# Reading the interface between a nanobody and a Death-on-curing protein

The surface this nanobody covers is a stretch of loop and parts of the neighbouring helices on a Death-on-curing protein from Allobranchiibius. It offers hydrophobic side chains, exposed backbone and scattered charges. Every statement about binding here rests on computed structures and computed outcomes, with nothing measured in the laboratory.

Target sequence: MNDDEPTEFLTLEDILAVGKAYLGRRPQVRDYGILEAAAGRPRAVVFGEPVYPDIHFKAGALLHSLVKGHALVDGNKRLGLGALRLFYALNGFTVIADDDQKFELVMDVAEGRLVAVEDIAARLEKFARHS

Starting nanobody: QVKLEESGGGLVQAGGSLRLSCAASERTVSILQTAWFRQAPGAEREFVAVIYRGADKTYYADSVKGRFTISRDNAKVTVYLQMNNLKREDTAVYFCAVLVEVEKGKGPGLKIYWGQGTQVTVSS

Predicted structure:
């Protein structure tokens, strides 16, 4: 259906900007390499095909890396949520989940209850709607 | 460490069918994709088909489209390659490969594991 449209991916600069917006201050970055890896993960290709096959898998990979990667001194969960919202918005989606649903998702990822990107993507598919 | 077992290869006449199986010995790994490759004598290993876990998406090389079908069982442990209307040109060693997401340092990494291969020979 819309799998043929080019995905718009976040850059490191996008992640830092959304971090500033969501934290209300410039992010205190412990490891820029982790942020760069998080930005790159959704676009990975192996066997000549995308590793993350649709927008929700790509979003799940981004969220997982930002939440679990501990790239910031503080605010990794809020960064992950902010980056997730920006990623969806760039690609024509709106996050429709309420605050409790978003918090629960982020905590499940952060605390290791939700690990596989496949499972994160399944939940995200319920949380986002094409605008 | 993931160990893969391919089976189902053999000798078949042109126009016939074979079903290859690829089973992973480790159940705790996060397998993202399972693919089949093949290598004829003196040739480079070439892509045949790939199936995604959880997304129900498949992709095929042009040379096998419409003849080969990749699928998986309900447990998502075994991946199959159904090969129909086999041609002499399909003769090769077929390799299963899995793409696994592994914990590496401070974040996830990707690793490919290859099976040992199973011979498919298509006679005239």
């Amino acid at each position: 259906m819309n799998d043929d449209e080019p995905t718009e991916f976040l850059t490191l600069e996008d992640i830092l900007a959304v971090g500033k917006a969501y934290l209300g201050r410039r992010p205190q970055v412990r490891d820029y390499g982790i942020l760069e890896a998080a930005a790159g993960r959704p676009r990975a290709v192996v066997f000549g095909e995308p590793v993350y096959p649709d927008i929700h898998f790509k979003a799940g990979a981004l969220l997982h890396s930002l939440v679990k990667g501990h790239a910031l001194v503080d605010g990794n969960k809020r960064l992950g949520l902010g980056a997730l919202r920006l990623f969806y918005a760039l690609n024509g989606f709106t996050v429709i989940a309420d605050d409790d649903q978003k918090f629960e998702l982020v905590m499940d990822v952060a605390e290791g209850r939700l690990v596989a990107v496949e499972d994160i993507a399944a939940r995200l598919e319920k949380f986002a709607r094409h605008s | 460490q993931v160990k893969l077992e391919e089976s189902g290869g053999g000798l078949v006449q042109a126009g016939g069918s074979l079903r290859l199986s690829c089973a992973a010995s480790e159940r705790t790994v996060s397998i993202l994709q399972t693919a089949w490759f093949r290598q004829a004598p003196g040739a480079e290993r070439e892509f045949v088909a790939v199936i995604y876990r959880g997304a129900d998406k498949t992709y095929y090389a042009d040379s096998v489209k419409g003849r080969f079908t990749i699928s998986r069982d309900n447990a998502k442990v075994t991946v199959y390659l159904q090969m129909n209307n086999l041609k002499r040109e399909d003769t090769a060693v077929y390799f299963c490969a899995v793409l696994v997401e592994v914990e590496k340092g401070k974040g996830p990494g990707l690793k490919i594991y290859w099976g040992q291969g199973t011979q498919v020979t298509v006679s005239s």

Residues are numbered sequentially along each chain, without an antibody numbering scheme. In the starting model, the target loop from V46 to P53 lies at the centre of the interface. Its F47 is surrounded by the binder's A35, F37, A97 and I112, while the binder's Q33, Y52 and K57 hydrogen-bond to the loop's backbone. Farther out, the target's R41 pairs with the binder's E101, and the target's E118 with the binder's R53 and K76.

Each candidate carries one change to the binder and is compared with the template, the best design so far.

## CDR3 and CDR1 against the target

We begin with K106→R in CDR3, and the predicted binding is about the same as the template's. The lysine rests against the target's I34, whereas the arginine forms a salt bridge with the target's D31. Elsewhere, the binder's K76 loses its bridge to E118. One ion pair appears as another disappears, which may explain the even result. The template keeps its lysine.

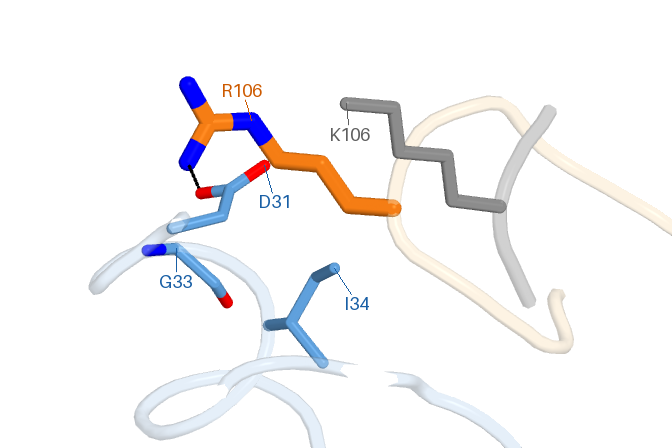
K106→R near the target's D31 and I34, with the old binder overlaid on the new pose, the old side chain gray, the new one orange and target residues blue. Throughout, dashed lines are the polar contacts of just the one model drawn; only those that persist from model to model count as bonds in the text.

With Q33→L in CDR1, the binder is predicted to hold the target less tightly. The glutamine hydrogen-bonds to the backbone of the target's P50, and the leucine candidate cannot be placed on the target with confidence. Leucine is similar in size but has no polar group, so it plausibly leaves that backbone without a partner. Glutamine stays.

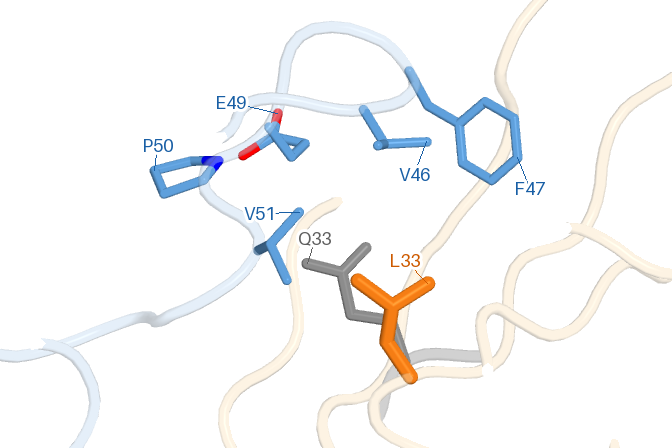
Q33→L beside the target's V46, F47, E49, P50 and V51.

If L99→F were made in CDR3, binding would be expected to suffer badly. The leucine lies against the target's V46 and V51. With phenylalanine there is no reliable pose, and so no new contacts to read. Both residues are hydrophobic, which suggests that the trouble is the bulk of a rigid ring in a confined space. The change is dropped.

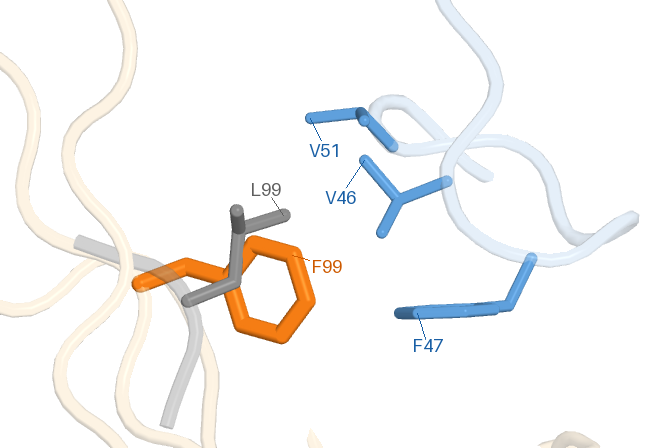
L99→F with the target's V46, F47 and V51.

## The helical edge at F57 and E118

The binder with G54→H in CDR2 is predicted to outbind the template by a wide margin. Glycine, having no side chain, only grazes the target's F57 and E118, while histidine settles against both. Its flat, polar ring suits a site with one aromatic and one acidic neighbour, and probably fills space that was empty.

The surroundings adjust as well. The binder's S30 gains a hydrogen bond to E118, and its Q33 and L99 now reach the target's F47. The binder's A55 leaves F57, and R53 and K76 give up their salt bridges to E118, so those bridges appear dispensable. This candidate becomes the template.

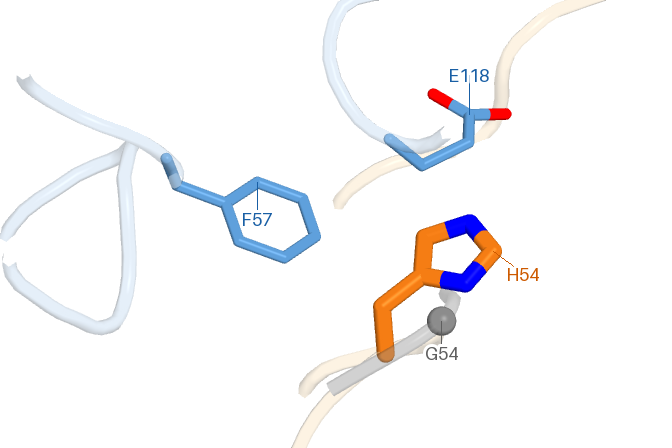
G54→H beside the target's F57 and E118.

S30→R in CDR1 is a probable impairment in the model. The serine's hydrogen bond to the target's E118 gives way to a salt bridge, and the arginine also leans on the target's A116. Meanwhile, the binder's E101 shifts its packing from the target's Y52 to V117. The contacts look favourable and do not readily explain the loss, though immobilising and partly desolvating a long charged side chain may cost more than the bridge returns. Serine is retained.

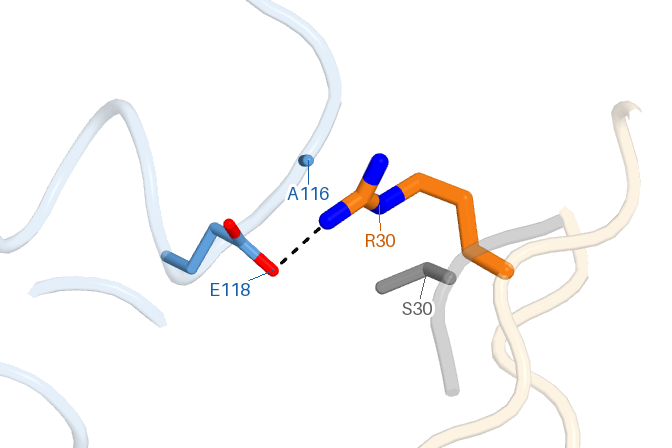
S30→R next to the target's A116 and E118.

## The loop from V46 to P53

The prediction for L32→Y in CDR1 is a major setback. The leucine makes only glancing contact with the target's V51, and the tyrosine candidate finds no dependable pose. Light contact does not necessarily mean spare room: the larger ring probably cannot fit here without disturbing its neighbours. The template is unchanged.

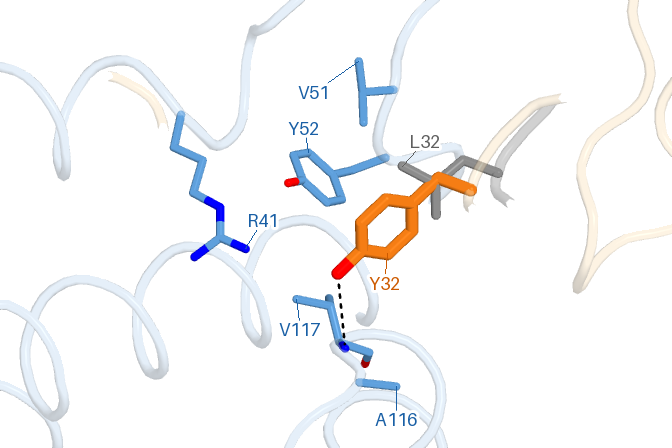
L32→Y among the target's R41, V51, Y52, A116 and V117.

Next is Y52→F in the binder's CDR2, and predicted binding is greatly weakened. The tyrosine lies against the target's P50 and P53 and hydrogen-bonds to the backbone of P50. Phenylalanine keeps the ring, yet the complex can no longer be modelled with confidence. Since only the hydroxyl is missing, its hydrogen bond is likely to matter. Tyrosine stays.

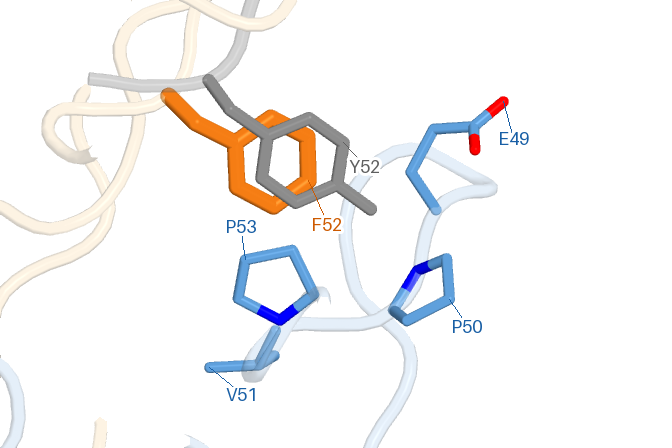
The binder's Y52→F beside the target's E49, P50, V51 and P53.

With Y52→I at the same position, the modelled binder grips the target less tightly. Isoleucine touches the target's E49 in place of the two prolines and makes no bond to P50. The binder's A55 and K57 lose their packing and backbone hydrogen bond at P53, and S30 lets go of E118.

There is some compensation: the binder's R53 bridges to E118 again, H54 meets P53, and E101 bonds to the backbone of the target's V117. That rearrangement may be why isoleucine fares less badly than phenylalanine, but it too is set aside.

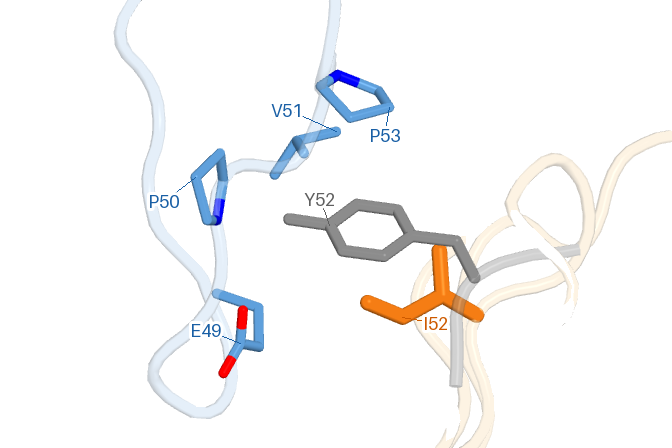
The binder's Y52→I with the target's E49, P50, V51 and P53.

If L99→N were made in CDR3, the model suggests that binding would improve. In this template the leucine touches the target's V46, F47 and V51, and asparagine keeps only V46 and F47. However, the binder's L32 now sits properly against V51, and Q33 adds a hydrogen bond to the backbone of V46. The benefit seems indirect, with a slightly smaller, polar side chain letting CDR1 settle closer to the loop. That reading also fits the poor result with phenylalanine. N99 joins H54 in the template.

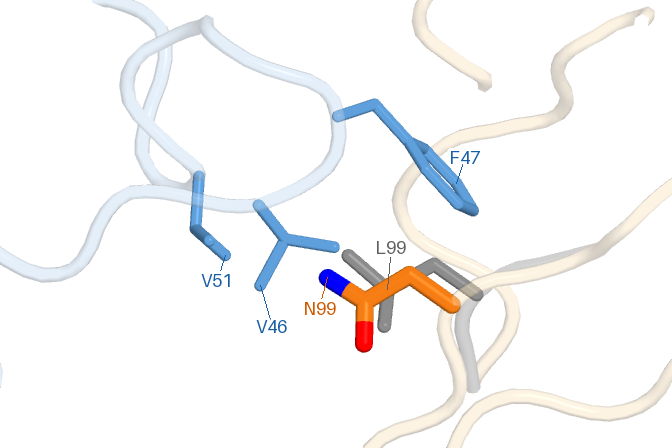
L99→N facing the target's V46, F47 and V51.

The binder with V50→R in CDR2 is predicted to fall far short of the template. The valine is part of the hydrophobic wall around the target's F47. Arginine turns instead to the target's E49 and forms a salt bridge, while the binder's H54 loses contact with F57. An ion pair is apparently poor payment for giving up packing at both phenylalanines. Valine stays.

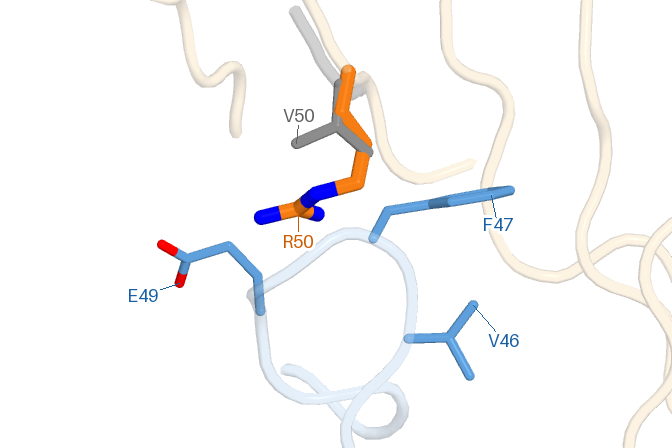
V50→R near the target's V46, F47 and E49.

L110→V in CDR3 is a probable impairment, by the computed comparison. Leucine reaches the target's V51, whereas the shorter valine makes no lasting contact with the target. The hydrogen bond from the binder's Q33 to the V46 backbone also goes. Leucine probably both covers V51 and helps hold the loop in position for Q33, and it is kept.

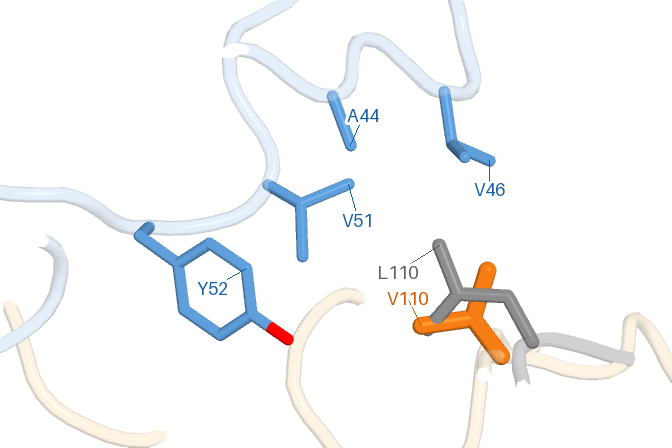
L110→V with the target's A44, V46, V51 and Y52.

For Y52→D, back in the binder's CDR2, the prediction is a severe setback. Aspartate only brushes the target's P53, and the tyrosine's packing and hydrogen bond at P50 are gone. The binder's Q33 and K57 also lose their bonds to the backbone of P50 and P53. A short carboxylate cannot cover proline rings or donate a hydrogen bond to a carbonyl. Taken together, the substitutions here suggest that the site needs both the ring and the hydroxyl of tyrosine, which remains in place.

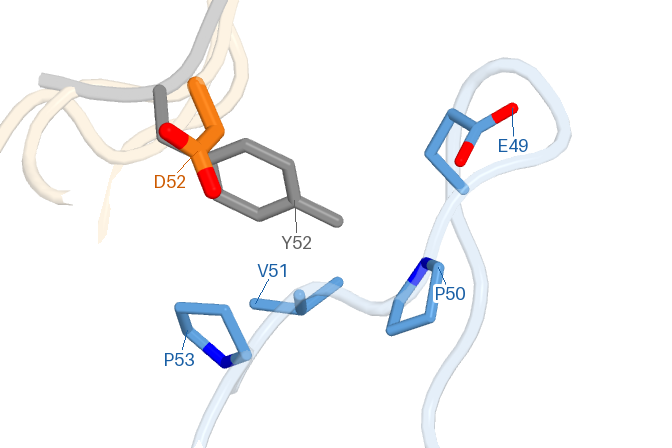
The binder's Y52→D opposite the target's E49, P50, V51 and P53.

## CDR3 and CDR1 from the central loop to the rim

K106→R, made now on the template carrying H54 and N99, leaves predicted binding essentially unchanged. This time it is the lysine that bridges to the target's D31, and the arginine that skims I34. The bridge thus comes and goes with either residue and has little apparent effect, as one might expect at a flexible edge. Lysine is kept.

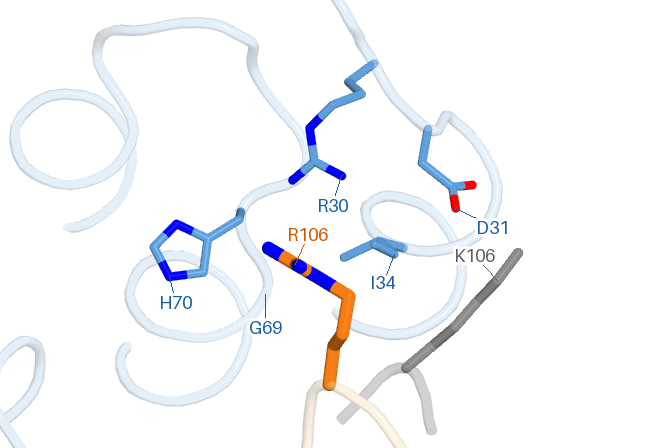
K106→R near the target's R30, D31, I34 and H70.

With N99→W in CDR3, the binder is expected to bind much less tightly. Asparagine fits against the target's V46 and F47, but the tryptophan candidate yields no trustworthy pose. It echoes phenylalanine and strengthens the inference that this position has no room for an aromatic ring. Asparagine stays.

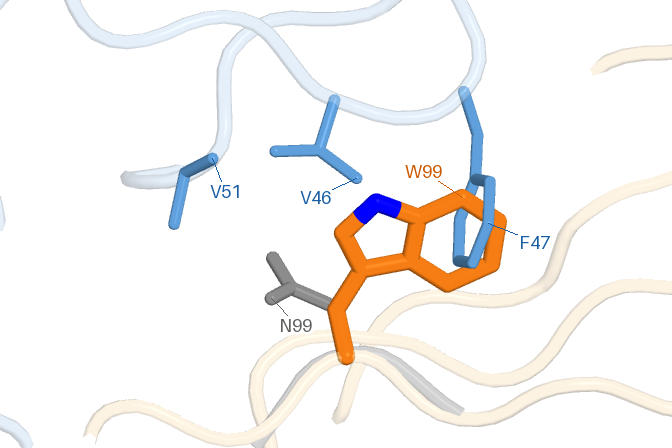
N99→W, overlaid on the template's pose, with the target's V46, F47 and V51.

If Q33→E were made in CDR1, predicted binding would be badly compromised. The glutamine now hydrogen-bonds to the backbone of the target's V46 and P50 and lies against F47. Glutamate has almost the same shape, yet the model cannot settle on a pose. Like leucine, it lacks the amide NH₂ that can donate to backbone carbonyls, and it also brings a negative charge near the target's E49. The template keeps Q33.

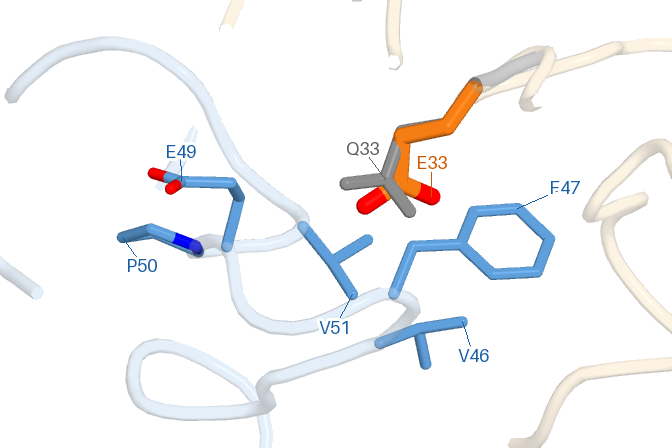
Q33→E, overlaid on the template's pose, beside the target's V46, F47, E49, P50 and V51.

The binder with E101→Q in CDR3 roughly matches the template in predicted binding. Glutamate forms a salt bridge with the target's R41 and a hydrogen bond to the target's Y52. Glutamine instead hydrogen-bonds to R41 and to the backbone of V115 and V117, and rests against V117. The binder's Y52 gains contact with E49, while Q33 loses its bond to P50 and H54 loses a hydrogen bond to E118. Gains and losses seem to cancel, so the charge looks optional. The template retains glutamate.

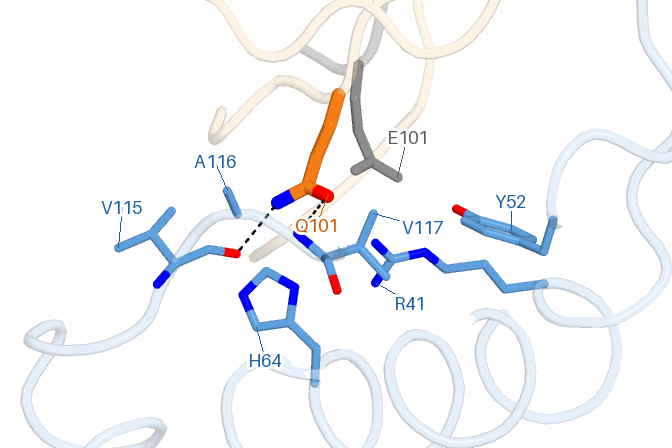
E101→Q among the target's R41, Y52, V115 and V117.

L110→I in CDR3 is, in the model, a probable impairment. Isoleucine keeps the leucine's contact with the target's V51 and adds V46, but the binder's Q33 again loses its hydrogen bond to the V46 backbone. Valine and isoleucine both branch at the β-carbon, and both cost that bond. Shape therefore seems to count here as well as hydrophobicity, and leucine stays.

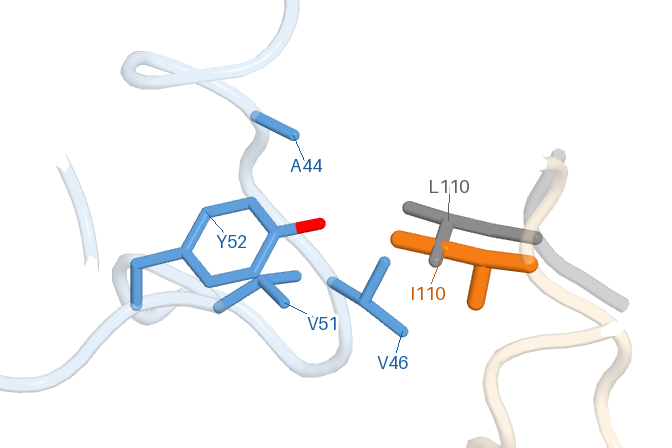
L110→I beside the target's A44, V46, V51 and Y52.

The prediction for P108→V in CDR3 is an improvement. Proline touches the target's R41 and H64, and valine only R41. The binder's E101 gains contact with the target's V117, while H54 loses its hydrogen bond to E118. These contacts do not clearly account for the gain, although removing proline's backbone constraint may let CDR3 sit more comfortably. The change is carried forward.

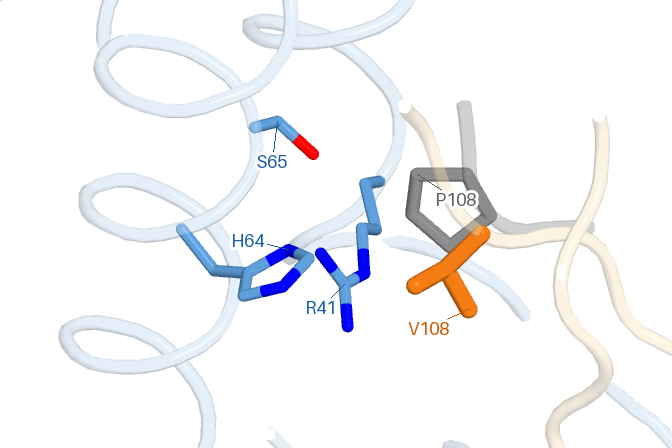
P108→V near the target's R41, H64 and S65.

## The interface as a whole

The best design carries G54→H/L99→N/P108→V. It is predicted to bind far better than the starting nanobody, and its interface is modelled with confidence.

Final nanobody: QVKLEESGGGLVQAGGSLRLSCAASERTVSILQTAWFRQAPGAEREFVAVIYRHADKTYYADSVKGRFTISRDNAKVTVYLQMNNLKREDTAVYFCAVNVEVEKGKGVGLKIYWGQGTQVTVSS

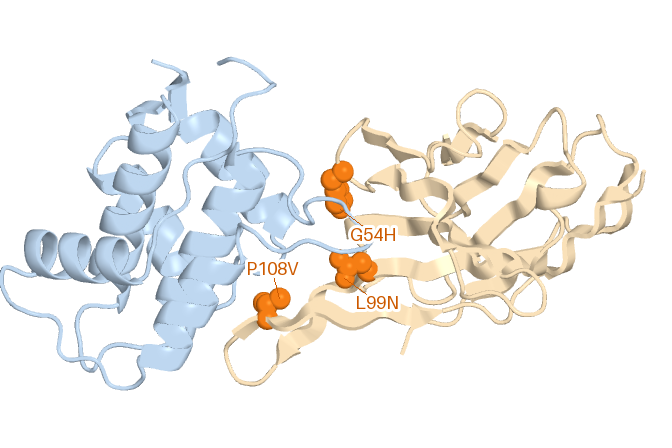
The final complex, with the target pale blue, the binder pale orange and the side chains that differ from the start shown as orange spheres.

The predictions favor a binder that encloses the target's F47 and satisfies the backbone of the loop around it. The binder's A35, F37, V50, A97 and I112 supply the enclosure, though of these only V50 is tested. Position 33 calls for glutamine, whose amide serves the backbone at V46, E49 and P50 in the final model. Position 52 calls for tyrosine, with a ring for the target's prolines and a hydroxyl for the backbone.

Around this core, the predictions favor histidine at 54 against the target's F57 and E118, compact asparagine at 99, leucine at 32 and 110 against V51, serine at 30 and valine at 108 beside R41. Position 101 accepts glutamate or glutamine, and 106 accepts lysine or arginine.

They argue against aromatic bulk at 32 or 99, β-branching at 110, and losing the hydrogen-bond donor at 33 or 52. They also give no support to adding arginine for the sake of a salt bridge, since the bridges made from 30, 50 and 106 bring no predicted gain. On this surface, close fit and well-placed backbone hydrogen bonds appear to matter more than extra charge.